# Nanobody variants against Bradyrhizobium Bsr1458

The target is the Bsr1458 protein from Bradyrhizobium.

Target sequence: MIYVVATLTIKPETRAEFIAGATACIKETRKEPGNIAYDMHESVTDPTKMVFVEQWESAEALVPHRAMEHMKTFGRIAVKCFMAPPKVEIITPEKVETR

Starting nanobody, numbered sequentially along the chain: EVQLVESGGGLVQPGGSLRLSCAASGFNFELFPMSWVRQAPGKGLEWVATISPNGGTTDYVDSVKGRFTISRDNAKKSLYLQMNSLRAEDTAVYYCAALFVGFSRDPDAAVYRGQGTLVTVSS

Here is the predicted structure of the unmutated complex.
């Protein structure tokens, strides 16, 4: 089980288009084998920052995910929206405690 | 509009050289890894090389290592492939590709591909 945290910096004028594209991508990604959780969050302190927080059964699930049509569709929108390189962190937790 | 326009293909003898260029427009070129992929006649897409956004990291399919060099000029929004010591098996349509999800060897992970430029290596 892994977490993915993807931090994106988005041109303010493209925010609505980006959110609409991300929403469609989230819906389809949640249907993928091996996806446990997938959602995008806006920073409350920086309106240009968007963060995907994802949970997958394994890193192997990320390979087909990157090639899915919904990811390509979102990528065509996102490539025009970025102001900075995406920062993607793939996290293998030692332990997860739920309270 | 996002555009990727490849050029520099042609007919070359085995052992020869070609330099491919890709002119990019309509997006922040400097933010994304870029790759070259190719499709030989009657074959599927094959990944050739990938370069990081700042040009500092490169990777190549084993069959072209030591012969091909990927490079980029972010000021000119251009991607290049220098192809040396060409062989008949390098005959293909070569595509410039932009990668949304980061550095990848997957020929199918490209967000955008250009129309391609034909390289023919023949005696």
């Amino acid at each position: 089980m892994i977490y993915v945290v993807a931090t994106l910096t988005i041109k303010p004028e493209t925010r609505a288009e980006f959110i609409a594209g991300a929403t469609a991508c989230i819906k389809e990604t949640r249907k993928e084998p091996g996806n446990i959780a997938y959602d995008m969050h806006e920073s409350v302190t920086d309106p240009t920052k968007m963060v995907f927080v994802e949970q997958w059964e394994s890193a192997e699930a990320l390979v087909p995910h990157r090639a899915m049509e919904h990811m390509k569709t979102f990528g065509r929108i996102a490539v025009k929206c970025f102001m900075a390189p995406p920062k993607v962190e793939i996290i293998t937790p030692e332990k997860v405690e739920t309270r | 509009e996002v555009q990727l326009v490849e050029s520099g293909g042609g007919l070359v003898q085995p052992g020869g050289s070609l330099r491919l260029s890709c002119a990019a427009s309509g997006f922040n070129f400097e933010l994304f890894p870029m790759s070259w992929v190719r499709q030989a006649p009657g074959k599927g897409l094959e990944w050739v090389a990938t370069i990081s956004p700042n040009g500092g990291t490169t990777d190549y399919v084993d069959s072209v290592k030591g012969r091909f060099t990927i490079s980029r000029d972010n000021a000119k929004k251009s991607l290049y492939l220098q192809m040396n010591s060409l062989r008949a098996e390098d005959t293909a349509v070569y595509y410039c590709a932009a990668l949304f999800v980061g550095f990848s060897r997957d020929p199918d992970a490209a967000v955008y591909r250009g129309q391609g430029t034909l390289v023919t290596v023949s005696s």

Every structure and binding outcome here is computed, and none is measured.

## CDR1 and CDR3 along the target's helical face

The first variant makes the CDR1 changes F27Y and N28Y. Binder Phe27 rests on target Val79, and binder Asn28 hydrogen-bonds to the backbone of target Phe82. Introduced into the starting design, the pair produces no net change in predicted binding, so the start remains the running best. Tyr27 keeps the Val79 contact, while Tyr28 exchanges the hydrogen bond for packing against target Lys11 and Phe82, perhaps an even trade.

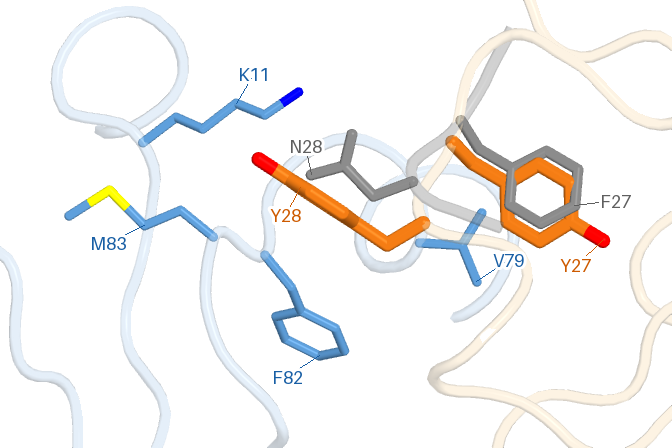
N28Y and F27Y with target Lys11, Val79, Phe82 and Met83, showing old side chains in gray, new ones in orange and target residues in blue. The close-ups each come from a single predicted structure, whose polar contacts are dashed; some don't hold up in repeat predictions, and the text doesn't count them.

F32K and V101Y replace binder Phe32, which touches target Val79 and Phe82, and binder Val101, which touches target Arg66 and Met71. Were the binder to take on both, the expected result would be a large loss of binding. The variant cannot be placed reliably on the target. A charge against hydrophobic residues is a plausible cause, as is the added bulk at 101.

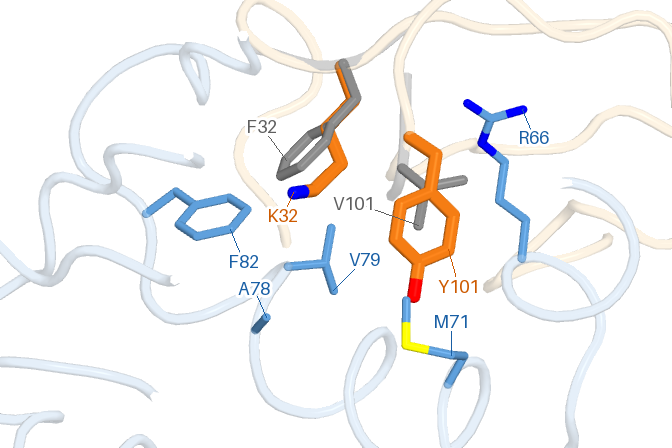
V101Y and F32K, laid onto the earlier design's pose, with target Arg66, Met71, Val79 and Phe82.

F32V shrinks that same side chain facing target Val79 and Phe82, and D108Y replaces a CDR3 aspartate whose backbone hydrogen-bonds to target Lys72. Taken together, they appear to favor predicted binding strongly, and the variant becomes the running best. Both positions keep their partners, while binder Val111 and Tyr112 gain hydrogen bonds with target Arg76. A smaller residue at 32 may let the loops settle better, though this variant cannot separate the two changes.

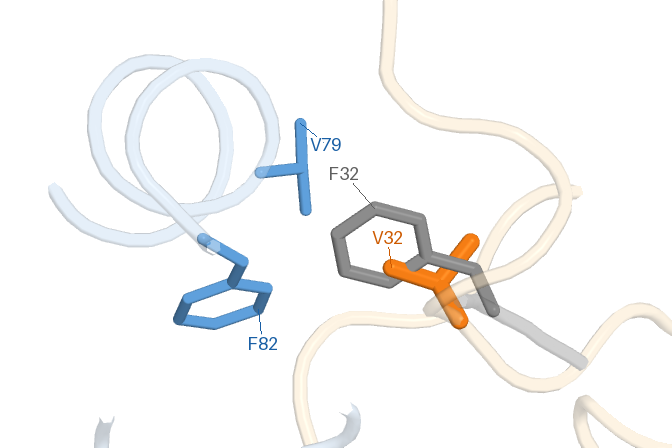
F32V with target Val79 and Phe82.

## CDR3 and its target neighbors

V101P and V111L alter two binder valines: Val101 now meets target Pro86, while Val111 lies against target Lys72 and Gly75 and bonds through its backbone to Arg76. Introduced into the running best, they leave modelled binding about the same and are not kept. Pro101 touches target Val88, and Leu111 extends its packing to target Arg76 and Val79. Losing the hydrogen bonds to Arg76 and the contacts of binder Val32 may cancel any benefit.

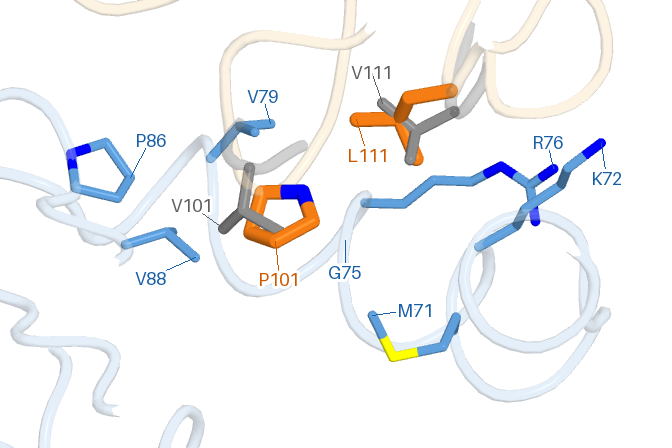
V111L and V101P with target Lys72, Gly75, Arg76, Val79, Pro86 and Val88.

V111Y puts an aromatic ring where the binder's valine meets target Lys72, Gly75 and Arg76. Were the binder to take it on, the result would be a large predicted loss, with no dependable bound arrangement. Gly75 has no side chain, so the helix can approach closely here, probably leaving too little room for tyrosine.

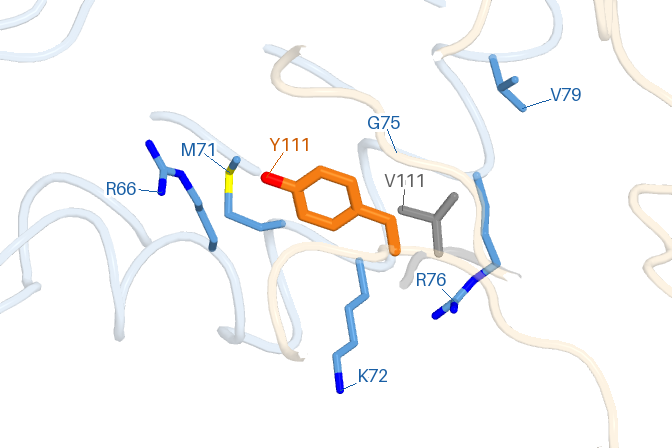
V111Y with target Arg66, Met71, Lys72, Gly75, Arg76 and Val79.

V111L returns at that site with F103P, which replaces a binder residue whose backbone hydrogen-bonds to target Arg66. Together they appear binding-neutral in the prediction and are set aside. Pro103 keeps the backbone bond, suggesting that it does not require the phenyl ring. Leu111 again adds packing on target Arg76 and Val79, but binder Val32 leaves target Phe82 and binder Tyr112 loses its hydrogen bond.

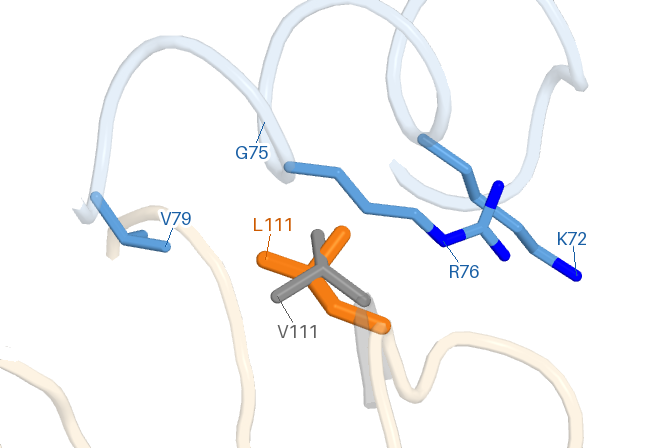
V111L with target Lys72, Gly75, Arg76 and Val79.

L99S replaces a CDR3 leucine that only grazes target Val79. Introduced into the running best, it produces a loss in computed binding. Ser99 makes no lasting target contact, binder Val32 loses target Val79, and binder Val111 loses its backbone bond to target Arg76. Since leucine touches so little directly, it may work by supporting neighboring binder residues.

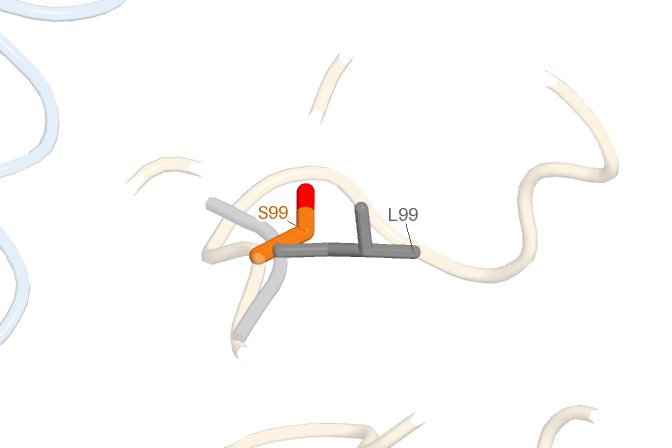
L99S in the binder.

## The CDR loops around target Val79 to Pro85

N28P removes the CDR1 asparagine that hydrogen-bonds to the backbone of target Phe82. Taken on its own, it appears to favor predicted binding and joins the running best. Pro28 lies against target Val79 and Lys80, and binder Val2 also reaches Lys80. Proline restricts the backbone, so it may hold CDR1 in a shape whose packing outweighs the lost bond.

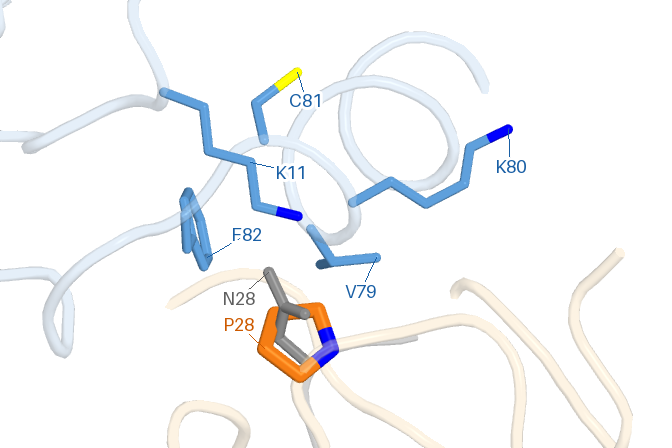
N28P with target Lys11, Val79, Lys80, Cys81 and Phe82.

G55T alters a CDR2 glycine with no consistent target contact, and Y108D restores aspartate where the binder's backbone bonds to target Lys72. Were the binder to take on both, modelled binding would be essentially unchanged, so the running best stands. Thr55 finds no regular partner, and Asp108 keeps the bond. Tyrosine thus seems dispensable at 108, which points to F32V as the likelier source of the earlier gain.

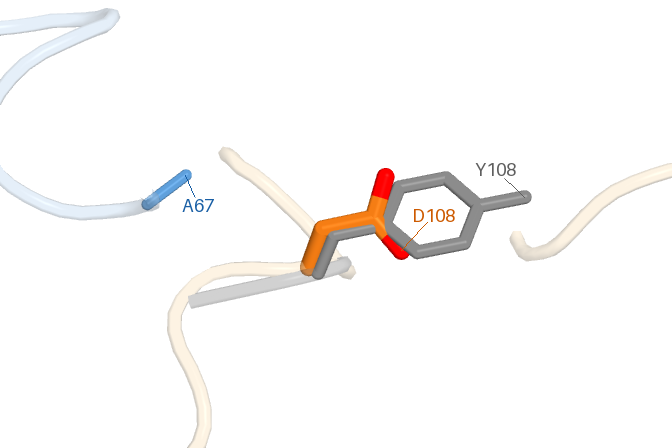
Y108D with target Ala67.

L31S and V111S place serines at two hydrophobic positions. Binder Leu31 covers target Phe82, Met83, Ala84 and Pro85, and binder Val111 meets target Lys72, Gly75 and Arg76. Introduced into the running best, the pair produces a large drop in predicted binding. No convincing complex emerges. Small polar side chains probably strip packing from both the target's loop and its helix, although the share of each is unknown.

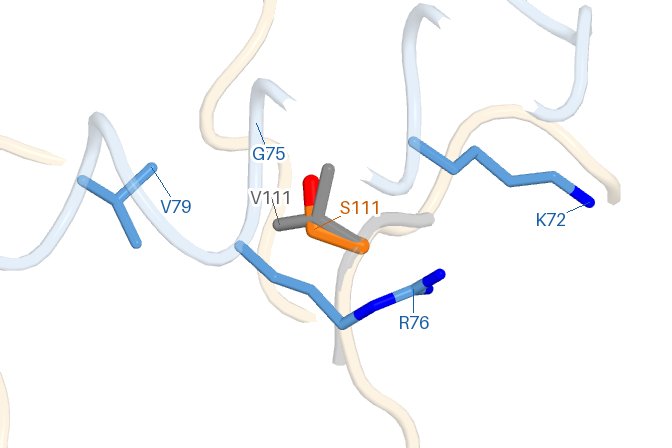
V111S, laid onto the earlier design's pose, with target Lys72, Gly75, Arg76 and Val79.

F27D and F100T remove two binder rings. Phe27 only brushes target Lys80, whereas Phe100 nestles among target Met71, Phe74, Gly75, Ala78 and Phe82. Taken together, the changes appear to disfavor computed binding heavily. Asp27 holds no target contact, and Thr100 reaches only target Gly75 and Val79. Uncovering the hydrophobic patch is the likely cost, but binder Val2 and Pro28 also lose target Lys80, so the CDR1 change may contribute.

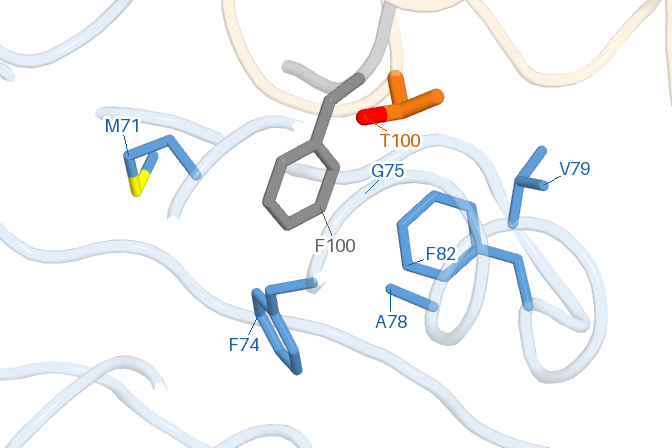
F100T with target Met71, Phe74, Gly75, Ala78, Val79 and Phe82.

P53H replaces a CDR2 proline that has no regular target partner, and Y108D again alters the residue whose backbone bonds to target Lys72. Were the binder to take on both, the result would be a predicted improvement, and both are carried into the running best. His53 meets target Pro85, Asp108 retains its bond, and binder Phe27 regains target Val79. Because Y108D looks neutral alongside G55T, the histidine ring lying against Pro85 is the more probable explanation.

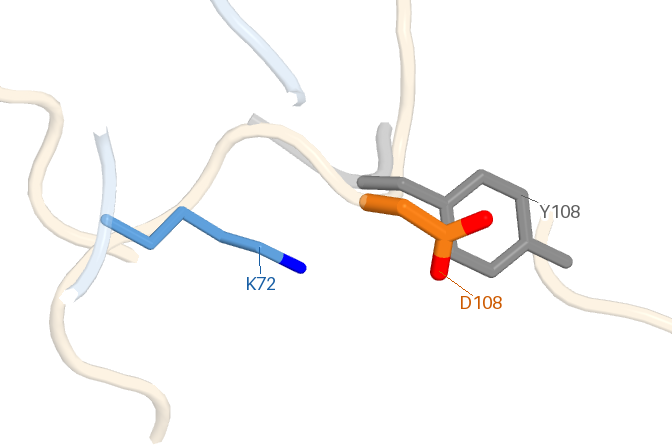
Y108D with target Lys72.

P28H replaces the CDR1 proline now resting on target Val79. Introduced into the running best, it produces a loss in modelled binding. His28 hydrogen-bonds to target Lys11 and touches Lys80, but gives up Val79. A polar bond that competes with water may be poor compensation for proline's packing and rigidity.

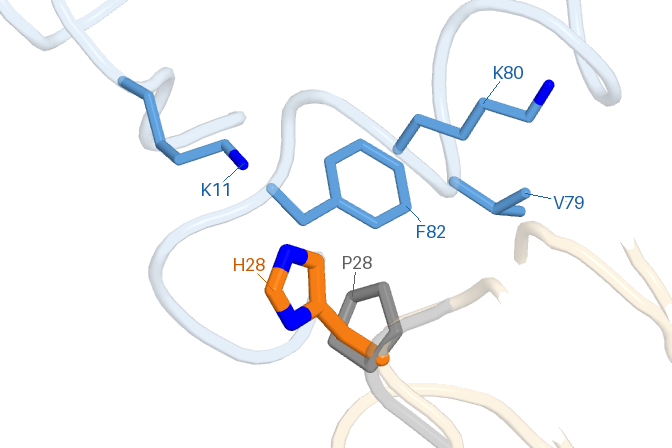
P28H with target Lys11, Val79, Lys80 and Phe82.

P28K removes the same proline from target Val79, while V101P replaces the binder valine on target Pro86. Together they appear to disfavor predicted binding. Lys28 forms a backbone-to-backbone hydrogen bond with target Val79 and lies along Lys80 and Phe82, and Pro101 shifts to target Met71. A more flexible CDR1 would fit both this result and the histidine variant, though V101P may share the blame.

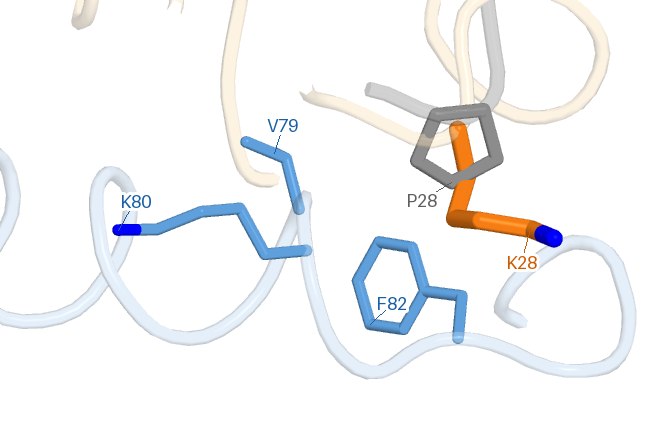
P28K with target Val79, Lys80 and Phe82.

## The target helix from Arg66 to Lys80

H53Y swaps the binder ring on target Pro85. Y112D removes a CDR3 tyrosine that lies across target Arg76 and Val79 and hydrogen-bonds to the Arg76 backbone. Were the binder to take on both, a large loss of binding would be expected. Tyr53 still touches Pro85, and Asp112 forms a salt bridge with Arg76, but binder Val32 loses its contacts and binder Phe100 leaves target Ala78. The charge pair probably cannot replace the aromatic packing at 112, although neither change is tested alone.

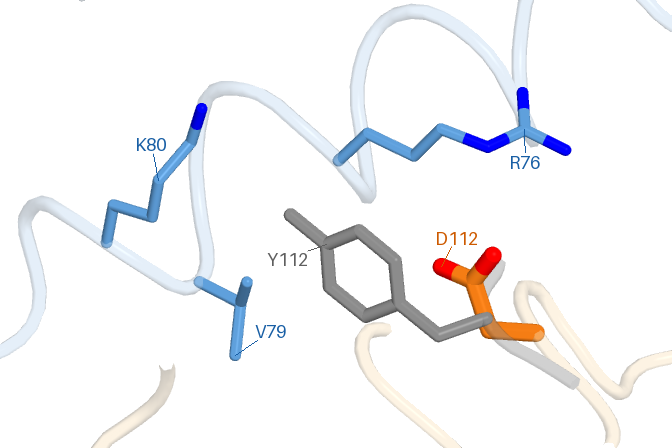
Y112D with target Arg76, Val79 and Lys80.

S104T and A109W alter CDR3 where binder Ser104 skims target Arg66 and binder Ala109 touches target Ala67. Introduced into the running best, they produce no net change in computed binding and are not retained. Trp109 spans Arg66 and Ala67, Thr104 has no stable contact, and CDR1 trades some partners for others. This edge of the site seems to accept bulk without rewarding it.

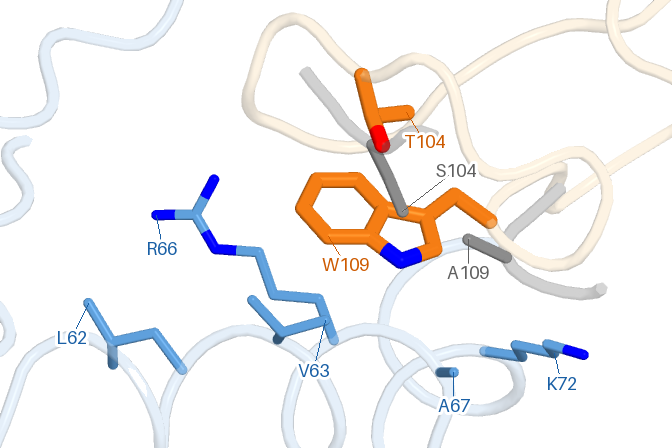
A109W and S104T with target Leu62, Val63, Arg66, Ala67 and Lys72.

F100Y adds a hydroxyl to the binder ring amid target Met71, Phe74, Gly75, Ala78 and Phe82, while V111G removes the side chain on target Lys72 and Gly75. Taken together, they appear to disfavor predicted binding sharply. Tyr100 hydrogen-bonds to the Met71 backbone but leaves Ala78 and Phe82, and Gly111 no longer engages the target. The hydroxyl may displace the ring, and glycine may leave a gap and loosen the loop; either could dominate.

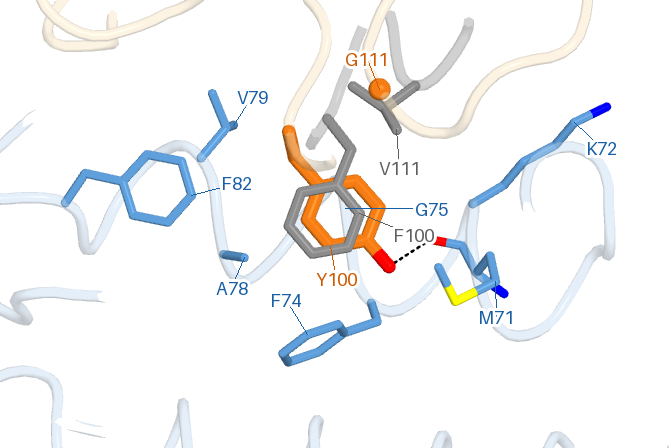
F100Y and V111G with target Met71, Lys72, Phe74, Gly75, Ala78, Val79 and Phe82.

V32W enlarges the binder residue on target Val79 and Phe82, and L99V shortens the leucine that lightly contacts Val79. Were the binder to take on both, modelled binding would fall steeply. Trp32 keeps the same partners and Val99 has no steady one, while binder Pro28 and Val101 lose their packing and binder Tyr112 its hydrogen bond. Tryptophan may wedge the surfaces apart, consistent with valine's apparent advantage over phenylalanine, though weaker support from position 99 could also matter.

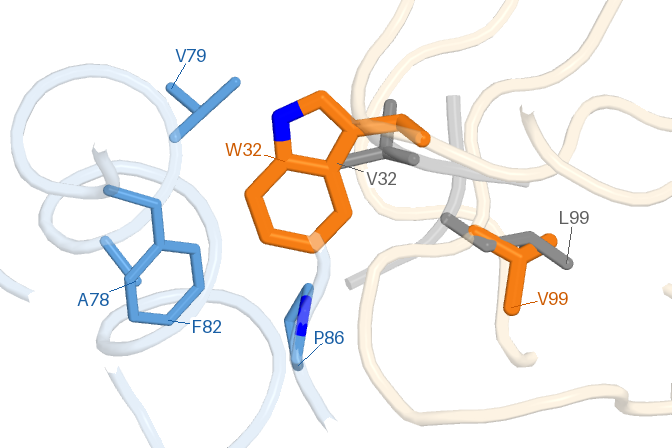
V32W and L99V with target Ala78, Val79, Phe82 and Pro86.

L99S comes paired with Y112W, replacing the binder leucine at the fringe of target Val79 and the binder tyrosine on target Arg76 and Val79. Introduced into the running best, the pair leaves predicted binding about level and is not adopted. Ser99 just reaches Val79, while Trp112 lacks the hydrogen bond but extends its packing to target Lys80. The larger ring may offset the cost seen for L99S alone, although the surrounding design also differs from that earlier variant.

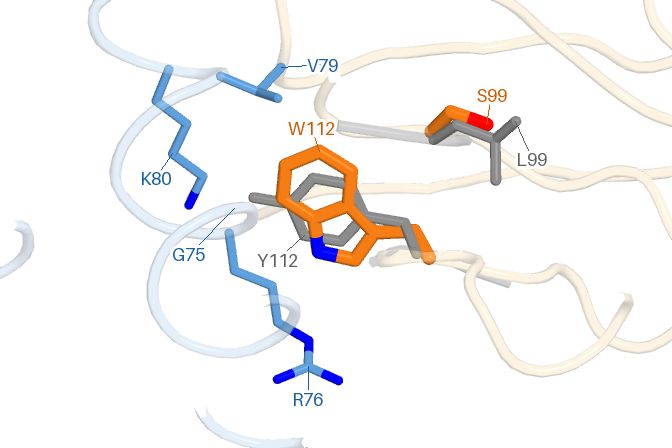
Y112W and L99S with target Gly75, Arg76, Val79 and Lys80.

## The whole interface

The overall best design carries N28P, F32V and P53H, with position 108 back at its starting aspartate. Its predicted binding is far better than that of the start, and its interface is modelled with confidence.

Final sequence: EVQLVESGGGLVQPGGSLRLSCAASGFPFELVPMSWVRQAPGKGLEWVATISHNGGTTDYVDSVKGRFTISRDNAKKSLYLQMNSLRAEDTAVYYCAALFVGFSRDPDAAVYRGQGTLVTVSS

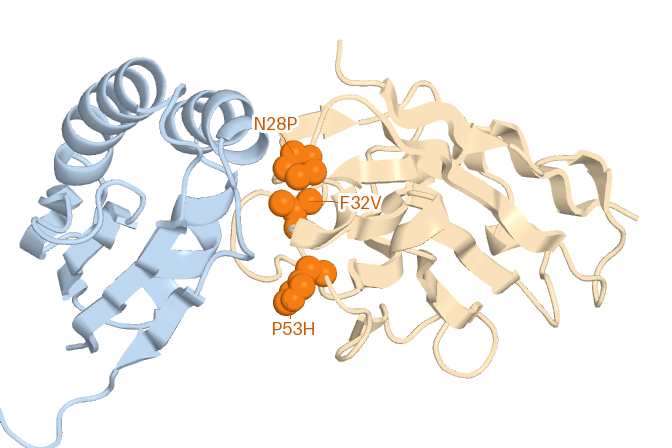
The whole final complex, with the target pale blue, the binder pale orange and the side chains that differ from the start as orange spheres.

The predictions favor closely fitted hydrophobic packing over the target's helix from Met71 to Val79 and its loop from Phe82 to Pro85. In the binder's CDR3, that means phenylalanine at 100, valine or leucine at 111 opposite target Gly75, and an aromatic residue at 112 across target Arg76 and Val79, with leucine at 99 as likely support. Binder positions 103 and 108 bond through their backbones and seem less particular about side chains.

In CDR1 and CDR2, the predictions favor proline at 28, leucine at 31, a compact hydrophobic residue at 32 and histidine at 53 against target Pro85. They argue against tyrosine at 111 and against giving up Pro28. On the less certain evidence of paired changes, they also disfavor charge or great bulk at 32, very small side chains at 31 and 111, hydroxyl-bearing ones at 100, and aspartate at 112. A new hydrogen bond or salt bridge is not expected to help when it costs the central hydrophobic packing.